Reading a nanobody interface one design at a time

The target is single-stranded DNA-binding protein from Morganellaceae, possibly just one domain of it: MNKLEMRKAKSIRITTSGTVIKAPERVKTATGKVMATMTIQAESDKRSPYPLKMVAFDINALELMTCQKGNKVTATGRYEWFNGYQLTGAQIVAG

The starting nanobody, numbered sequentially along its chain: QVQLVETGGGLVQAGGSLRLSCAASGNISRLLTLGWYRQAPGKQRELVAAINSIGFRAYADSVQGRFTISRDNAKNAVYLQMNSLTPEDTAVYFCNAREKATSRDYPRKDYWGQGTQVTVSS

Predicted structure:
Amino acid sequence: MNKLEMRKAKSIRITTSGTVIKAPERVKTATGKVMATMTIQAESDKRSPYPLKMVAFDINALELMTCQKGNKVTATGRYEWFNGYQLTGAQIVAG
Amino acid sequence: QVQLVETGGGLVQAGGSLRLSCAASGNISRLLTLGWYRQAPGKQRELVAAINSIGFRAYADSVQGRFTISRDNAKNAVYLQMNSLTPEDTAVYFCNAREKATSRDYPRKDYWGQGTQVTVSS
């Protein structure tokens, strides 16, 4: 995948489903903004299920914090690479 | 349906305090968060504060340390204590309730109160 294709993939919003494999955690930010992260084993039609880190802010972070390891969730967000696949601006749409 | 009724707005001098209240009624068992948004003239509605079902709170950076959200589960009410008010806090404040996501085929729903005006004079 060339750099242009990587940039297009980075900007794509996706909806994906998976099972929570790392419980949600509040993350300290430099600005004091409320942030939470959670990892799911994401389903894919193009590859084996894979770990996908979800990053959510503010009200969406509060929603993430109600999840538990083993829950099956569906979420939307920007699909990006930051030392691993990440769904940035994540919002749970089913769970 | 969920109904939200706001009270407590008004006019206050800079440096003053106000307490907003929001009572929730109806089919409230599916609510995940309760909170407050505000909208000033010519601006987009923005989150001010929210609290989730397990007690975690979020605040806008601009109100951190000055505003406190709290919840009374027995009364199904949420409160916003606003201290050290400035003219920049002048806005219509809306109570918000957000449902749990239930399935990937059913979009979750937000509910809104009618809004209450807060005006902070210098």

Every structure and binding effect here is a computer prediction, and none has been measured.

A first pass on p.Ala50Asp, p.Arg104Thr and p.Arg108Met predicts badly weakened binding, so the starting sequence remains the baseline, the best design so far. In it, the nanobody's Ala50 (CDR2) rests on target Ile59. In CDR3, Arg104 only grazes the target, while Arg108 forms a salt bridge with target Glu63 and a hydrogen bond to the Ile92 backbone. The variant cannot be placed reliably. Putting a charge against isoleucine and removing a salt bridge could both be costly, but this design cannot separate the causes.

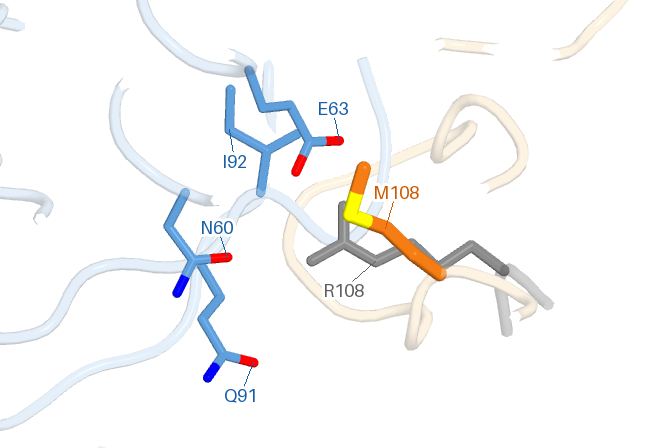
p.Arg108Met laid onto the earlier pose near target Asn60, Glu63, Gln91 and Ile92, with the old side chain gray, the new one orange and target residues blue. Here and below, any dashes link polar atoms that lie close in one sampled model; the text goes by what most predictions agree on, which may be fewer bonds.

With p.Ser103Tyr and p.Arg108Ser, estimated affinity is lower than the baseline's. Ser103 in CDR3 only brushes target Val93 and Ala94, and the variant's placement is uncertain. Serine at 108 lacks the charge and reach to pair with target Glu63, though the bulky tyrosine may also contribute.

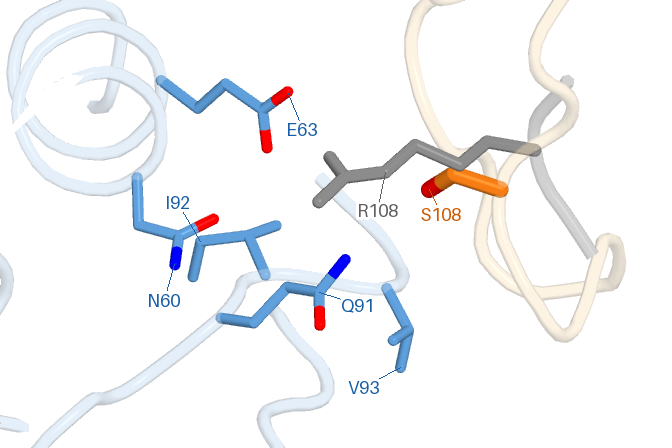
p.Arg108Ser with target Asn60, Glu63, Gln91, Ile92 and Val93.

Relative to the baseline, p.Asn52Tyr is predicted to strongly disfavor complex formation. Asn52 in CDR2 lies against Leu62 and Thr66 of the target's helix and hydrogen-bonds to the Leu62 backbone. Tyrosine yields no dependable pose, probably because its ring cannot fit where the short amide reaches the main chain.

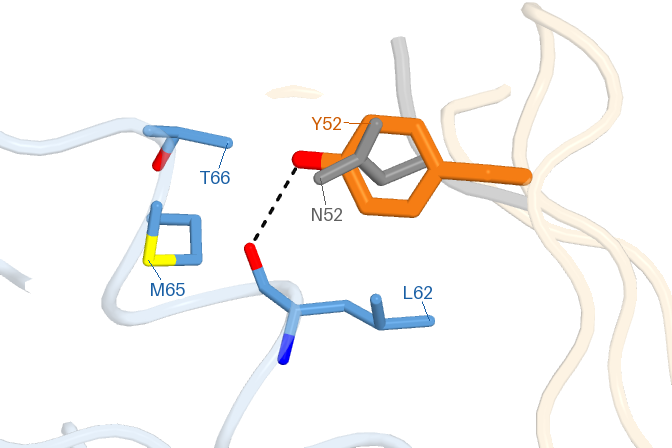
p.Asn52Tyr with target Leu62, Met65 and Thr66.

A check of p.Ala50Tyr predicts serious harm to binding. The alanine's methyl group already touches target Ile59, and with tyrosine no convincing complex emerges. There is probably little room to spare between this part of CDR2 and the helix.

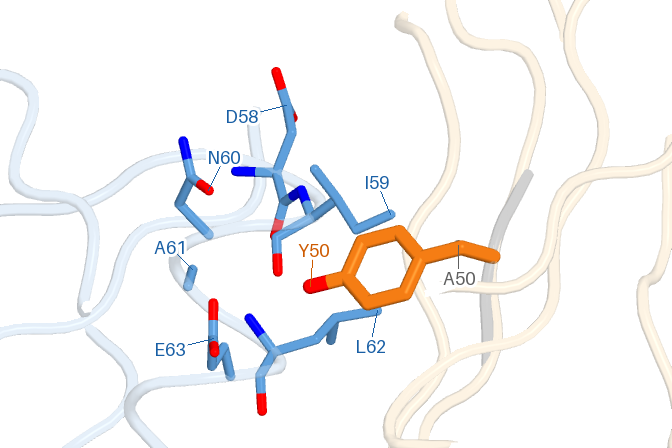
p.Ala50Tyr laid onto the earlier pose beside target Asp58 through Glu63.

The design with p.Leu32Arg, p.Phe56Met and p.Arg57Thr has a higher estimated affinity and becomes the baseline. In CDR1, Arg32 keeps leucine's packing against target Glu63 and Thr66, and adds hydrogen bonds to Thr66 and the Gly95 backbone. In CDR2, Phe56 leans on target Met65, whereas the flexible Met56 also reaches Arg26 and Leu62. Position 57 stays peripheral, with threonine giving up a faint touch on target Arg26. The added contacts offer a plausible explanation, but the credit belongs to the set.

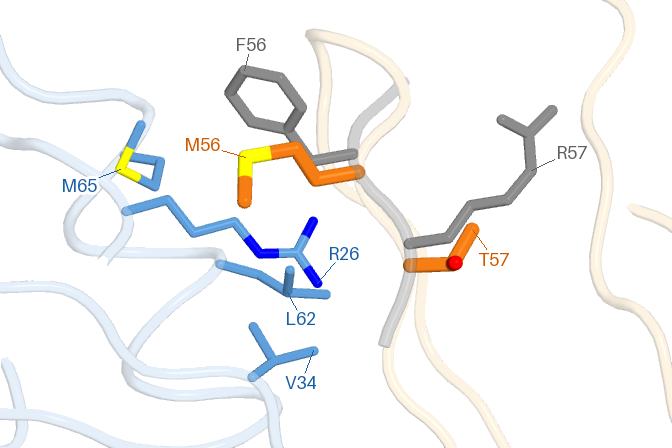
p.Phe56Met and p.Arg57Thr with target Arg26, Val34, Leu62 and Met65.

Together, p.Ser53Asn and p.Arg98Ser are predicted to disfavor the complex. In the current baseline, Arg98 of CDR3 lies along target Ile59 and pairs with Glu63. Serine keeps only a trace of the Ile59 contact, and Asn53 in CDR2 loses its predecessor's light touch on target Thr66. The nanobody shifts: its Arg32 now pairs with Glu63 and Thr33 meets Ile59, but Asn52 and Ala58 lose packing. The replacement salt bridge apparently does not cover the losses.

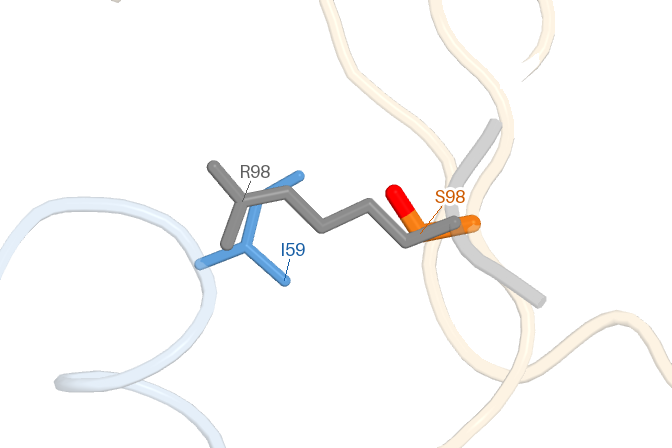
p.Arg98Ser beside target Ile59, with the old binder laid onto the new pose.

A look at p.Ala58Val suggests no real effect on predicted binding, and the baseline keeps alanine. Either side chain at this CDR2 position sits against target Val34, Asp58 and Leu62. The site seems to tolerate a little more bulk without offering a new partner.

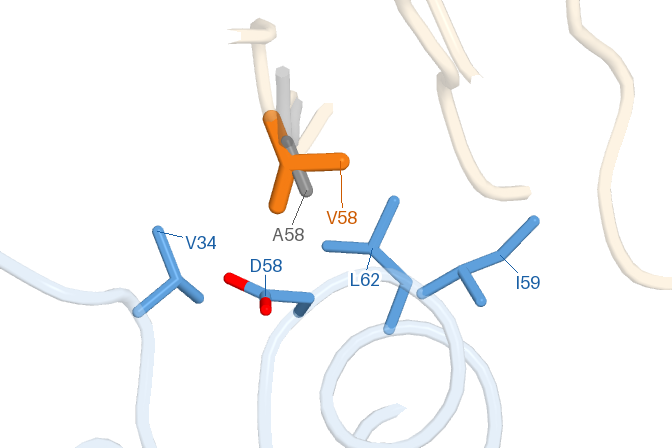
p.Ala58Val with target Val34, Asp58, Ile59 and Leu62.

On the current baseline, p.Ala50Tyr gives a far lower estimated affinity. This time the variant can be placed, and tyrosine touches target Ile59 just as alanine does. The contacts alone do not explain the drop, though the same result in both backgrounds fits a cramped site.

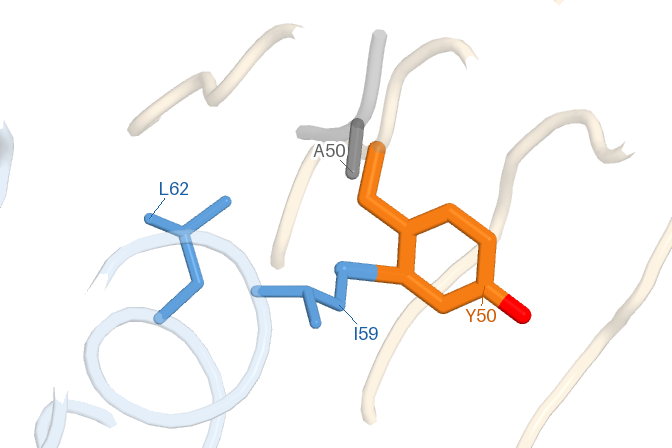
p.Ala50Tyr with target Ile59 and Leu62.

Compared with the baseline, p.Met56Asn is expected to make complex formation much less favorable. Methionine spreads across target Arg26, Leu62 and Met65, while the shorter, polar asparagine only skims the latter two. The pose moves, and the nanobody's Ala50, Ala58 and Ala101 lose their packing on target Ile59, Asp58 and Ala94, respectively. A new hydrogen bond from Arg98 to target Asn60 does not compensate. This patch appears to need nonpolar reach.

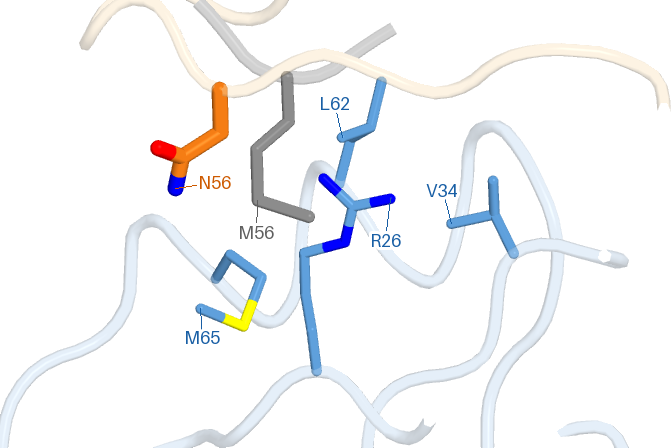
p.Met56Asn with target Arg26, Val34, Leu62 and Met65.

Testing p.Ala50Tyr, p.Met56Glu and p.Ser103Phe predicts a heavy loss of binding, with no trustworthy pose. Tyrosine at 50 could be enough, given its effect alone. Glutamate also brings a charge to the greasy patch at target Leu62 and Met65, while the effect of Phe103, replacing a glancing contact with target Ala94, cannot be read.

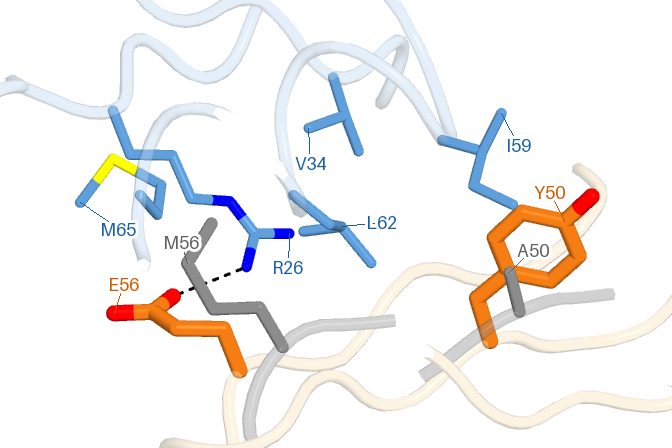
p.Met56Glu and p.Ala50Tyr with target Arg26, Val34, Ile59, Leu62 and Met65.

For p.Arg32Lys, p.Met56Asp and p.Arg104Val, estimated affinity falls far below the baseline's. Lysine keeps arginine's charge but holds no stable contact, perhaps because it lacks the broad guanidinium group that can donate several hydrogen bonds. Asp56 only grazes target Leu62 and Thr66, and Val104 remains marginal. The nanobody's Thr33, Leu47 and Arg98 pick up contacts, but its Ala50, Ala58 and Ala101 lose the same packing as with p.Met56Asn.

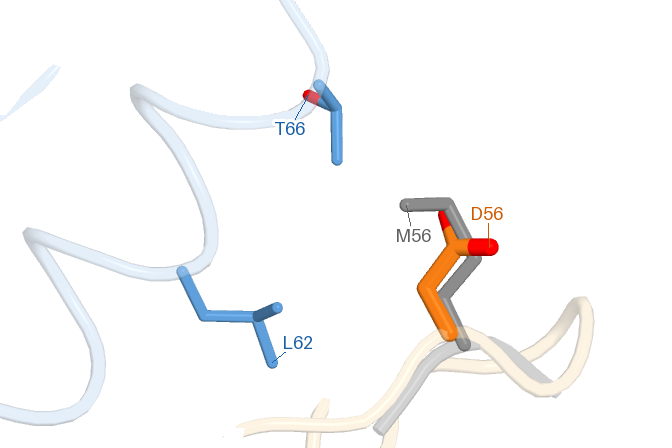
p.Met56Asp with target Leu62 and Thr66, the old binder laid onto the new pose.

The pair p.Thr33Ile and p.Arg104Ile is predicted to leave complex formation about the same, and is not kept. In CDR1, Ile33 turns light touches on target Ile59, Leu62 and Glu63 into real packing, and Ile104 settles against target Thr74. Meanwhile, the nanobody's Arg98 loses its salt bridge to Glu63, which may cancel those gains.

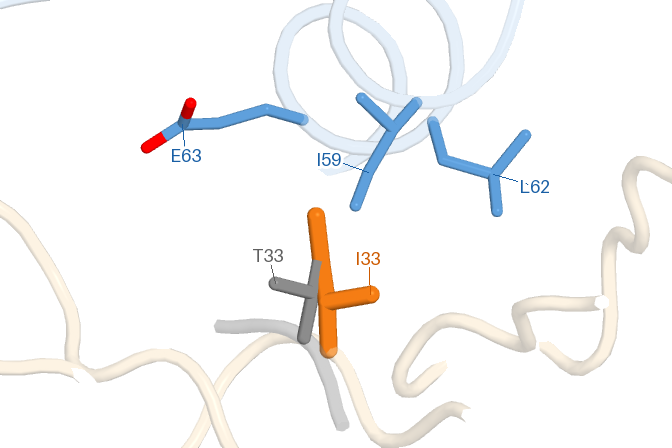
p.Thr33Ile with target Ile59, Leu62 and Glu63.

A pass on p.Met56Trp and p.Arg98Met points to much weaker predicted binding, and the pose is unresolved. Tryptophan may be too large and rigid for methionine's place among target Arg26, Leu62 and Met65. Methionine at 98 could still cover target Ile59, but cannot form a salt bridge with Glu63. Either mutation could be responsible.

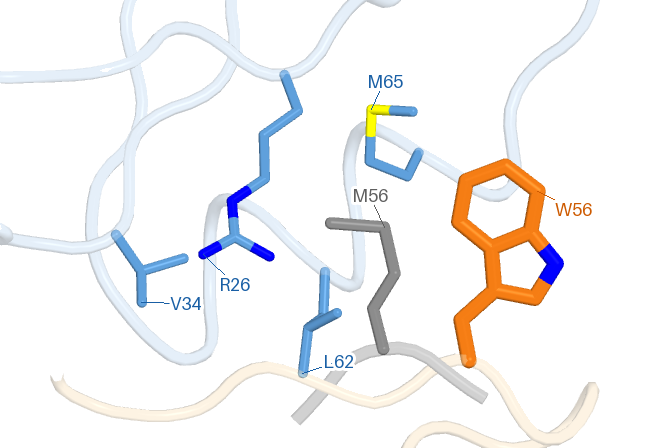
p.Met56Trp with target Arg26, Val34, Leu62 and Met65.

The variant with p.Arg32Lys and p.Thr33Tyr is estimated to have much lower affinity than the baseline. Tyr33 presses on target Ile59, Leu62 and Glu63, but Lys32 again finds no lasting partner. The nanobody moves, and although its Met56, Arg98 and Arg108 gain contacts, Asn52 loses both its packing and its hydrogen bond to the target's Leu62 backbone. Added contact at one position can evidently come with lost anchors nearby.

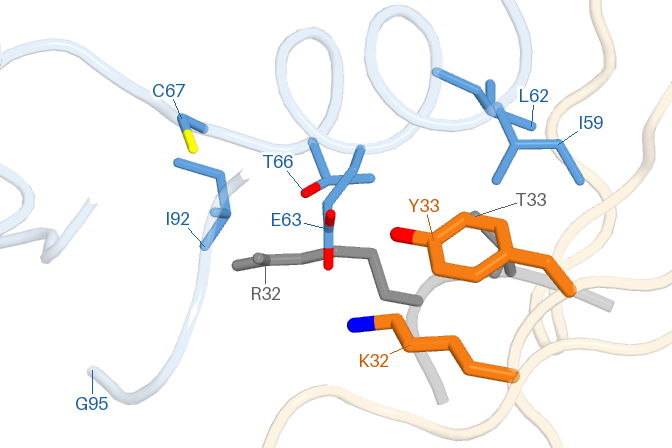
p.Thr33Tyr and p.Arg32Lys with target Ile59, Leu62, Glu63, Thr66, Cys67, Ile92 and Gly95.

On its own, p.Arg104Thr is predicted to favor complex formation, and it joins the baseline. Arginine only brushes target Ser17, Thr74 and Ala94. Threonine nestles against Lys72 and Val73 on a target strand, and its backbone hydrogen-bonds to Thr74. The nanobody's Arg98 also gains a hydrogen bond to target Asn60, and Arg108 meets Val93. A compact side chain may let CDR3 sit closer, which suggests that the first design suffered from its other mutations.

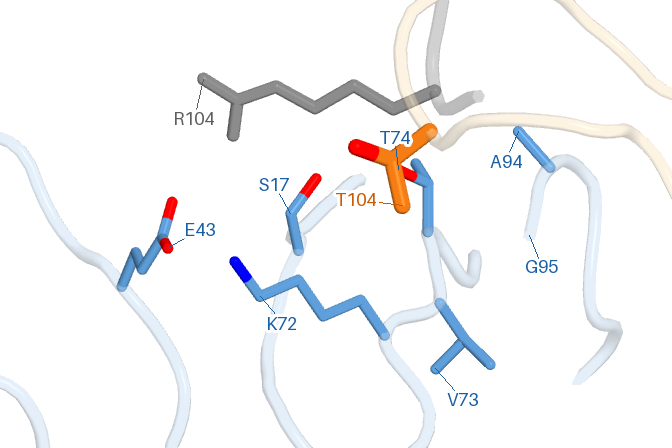
p.Arg104Thr with target Ser17, Glu43, Lys72, Val73, Thr74, Ala94 and Gly95.

Checking p.Ala50Trp, p.Ser53Thr and p.Arg98Met predicts severely impaired binding, with no reliable placement. Tryptophan brings a large ring to the apparently tight spot at target Ile59, and Met98 cannot reproduce arginine's polar links to target Asn60 and Glu63. Little can be inferred about position 53, where serine hardly touches target Thr66.

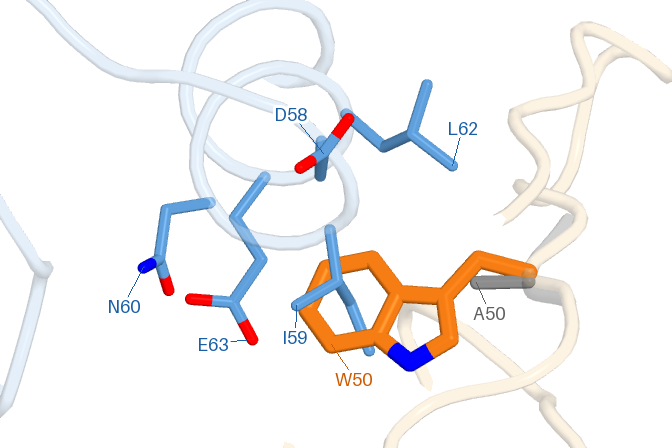
p.Ala50Trp laid onto the earlier pose with target Asp58, Ile59, Asn60, Leu62 and Glu63.

With p.Ala101Thr and p.Asp110Glu, both in CDR3, estimated affinity rises above the baseline's, and both are carried forward. Ala101 simply rests on target Ala94, whereas Thr101 hydrogen-bonds to the Gly95 backbone through both its main chain and its side chain. The nanobody's Lys100 gains hydrogen bonds to target Asn71 and the Thr66 backbone, and Thr33 meets Leu62, although Thr104 loses its bond to Thr74. Neither residue at 110 holds a steady contact, so Thr101 is the likelier contributor, but it is not tested alone.

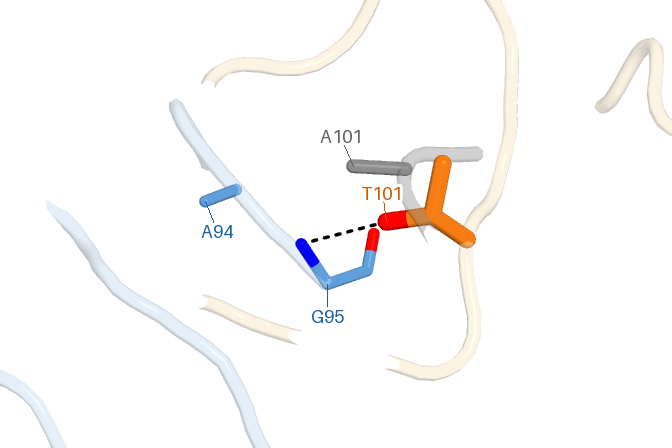
p.Ala101Thr with target Ala94 and Gly95.

Relative to that baseline, p.Arg32Tyr, p.Asn52Tyr and p.Thr104Ile are predicted to sharply disfavor the complex, and no credible pose is found. The tyrosines replace residues that hydrogen-bond to target Thr66, Gly95 and Leu62, and p.Asn52Tyr is already predicted to be damaging alone. Isoleucine's effect at target Lys72, Val73 and Ala94 is hidden by the other mutations.

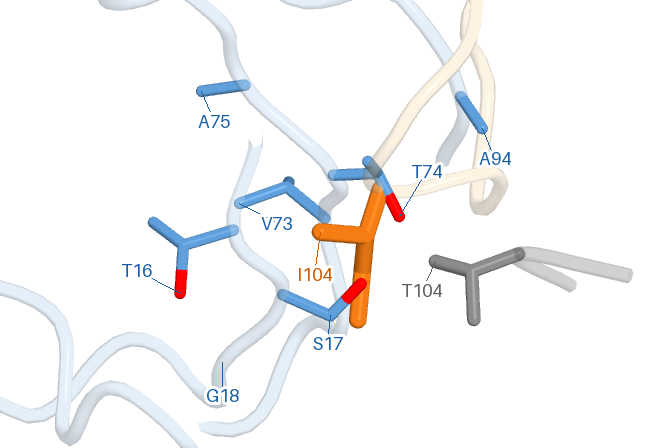
p.Thr104Ile laid onto the earlier pose with target Thr16, Ser17, Gly18, Val73, Thr74, Ala75 and Ala94.

The best design overall carries p.Leu32Arg, p.Phe56Met, p.Arg57Thr, p.Ala101Thr, p.Arg104Thr and p.Asp110Glu. Its interface is modelled with confidence, and it is predicted to bind far better than the start.

Its sequence is: QVQLVETGGGLVQAGGSLRLSCAASGNISRLRTLGWYRQAPGKQRELVAAINSIGMTAYADSVQGRFTISRDNAKNAVYLQMNSLTPEDTAVYFCNAREKTTSTDYPRKEYWGQGTQVTVSS

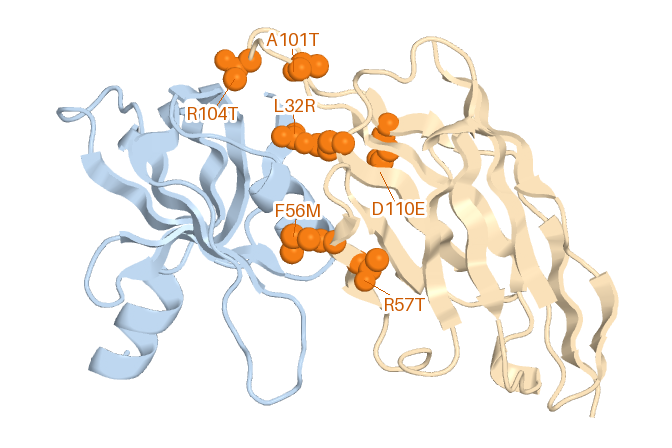
The whole final complex, with the target pale blue, the binder pale orange and side chains that differ from the start as orange spheres.

The predictions favor a nanobody that fits closely along the target's helix from Ile59 to Thr66. Target Ile59 is covered by Thr33, framework Leu47, Ala50 and Arg98, with position 50 best kept small. Asn52 supplies a short hydrogen-bonding group for the target's Leu62 backbone. Position 56 suits a flexible, nonpolar side chain such as methionine against target Leu62 and Met65, and position 58 accepts alanine or valine.

Around that core, the predictions favor arginines at 98 and 108 to pair with target Glu63, and another at 32 to reach target Thr66 and Gly95. CDR3 does best with Lys100 near target Asn71 and compact threonines at 101 and 104, against the chain's end and the strand at Lys72 and Val73. The Gly95 contacts deserve caution, since a longer target chain could look different there.

The clearest things to avoid, on these predictions, are tyrosine at 50 or 52 and a short polar residue at 56. Designs that put lysine at 32, acids at 56, or uncharged residues at 98 or 108 also fare poorly, though always alongside other mutations. Extra packing does not appear worthwhile when it costs the salt bridges and backbone hydrogen bonds that hold the pose.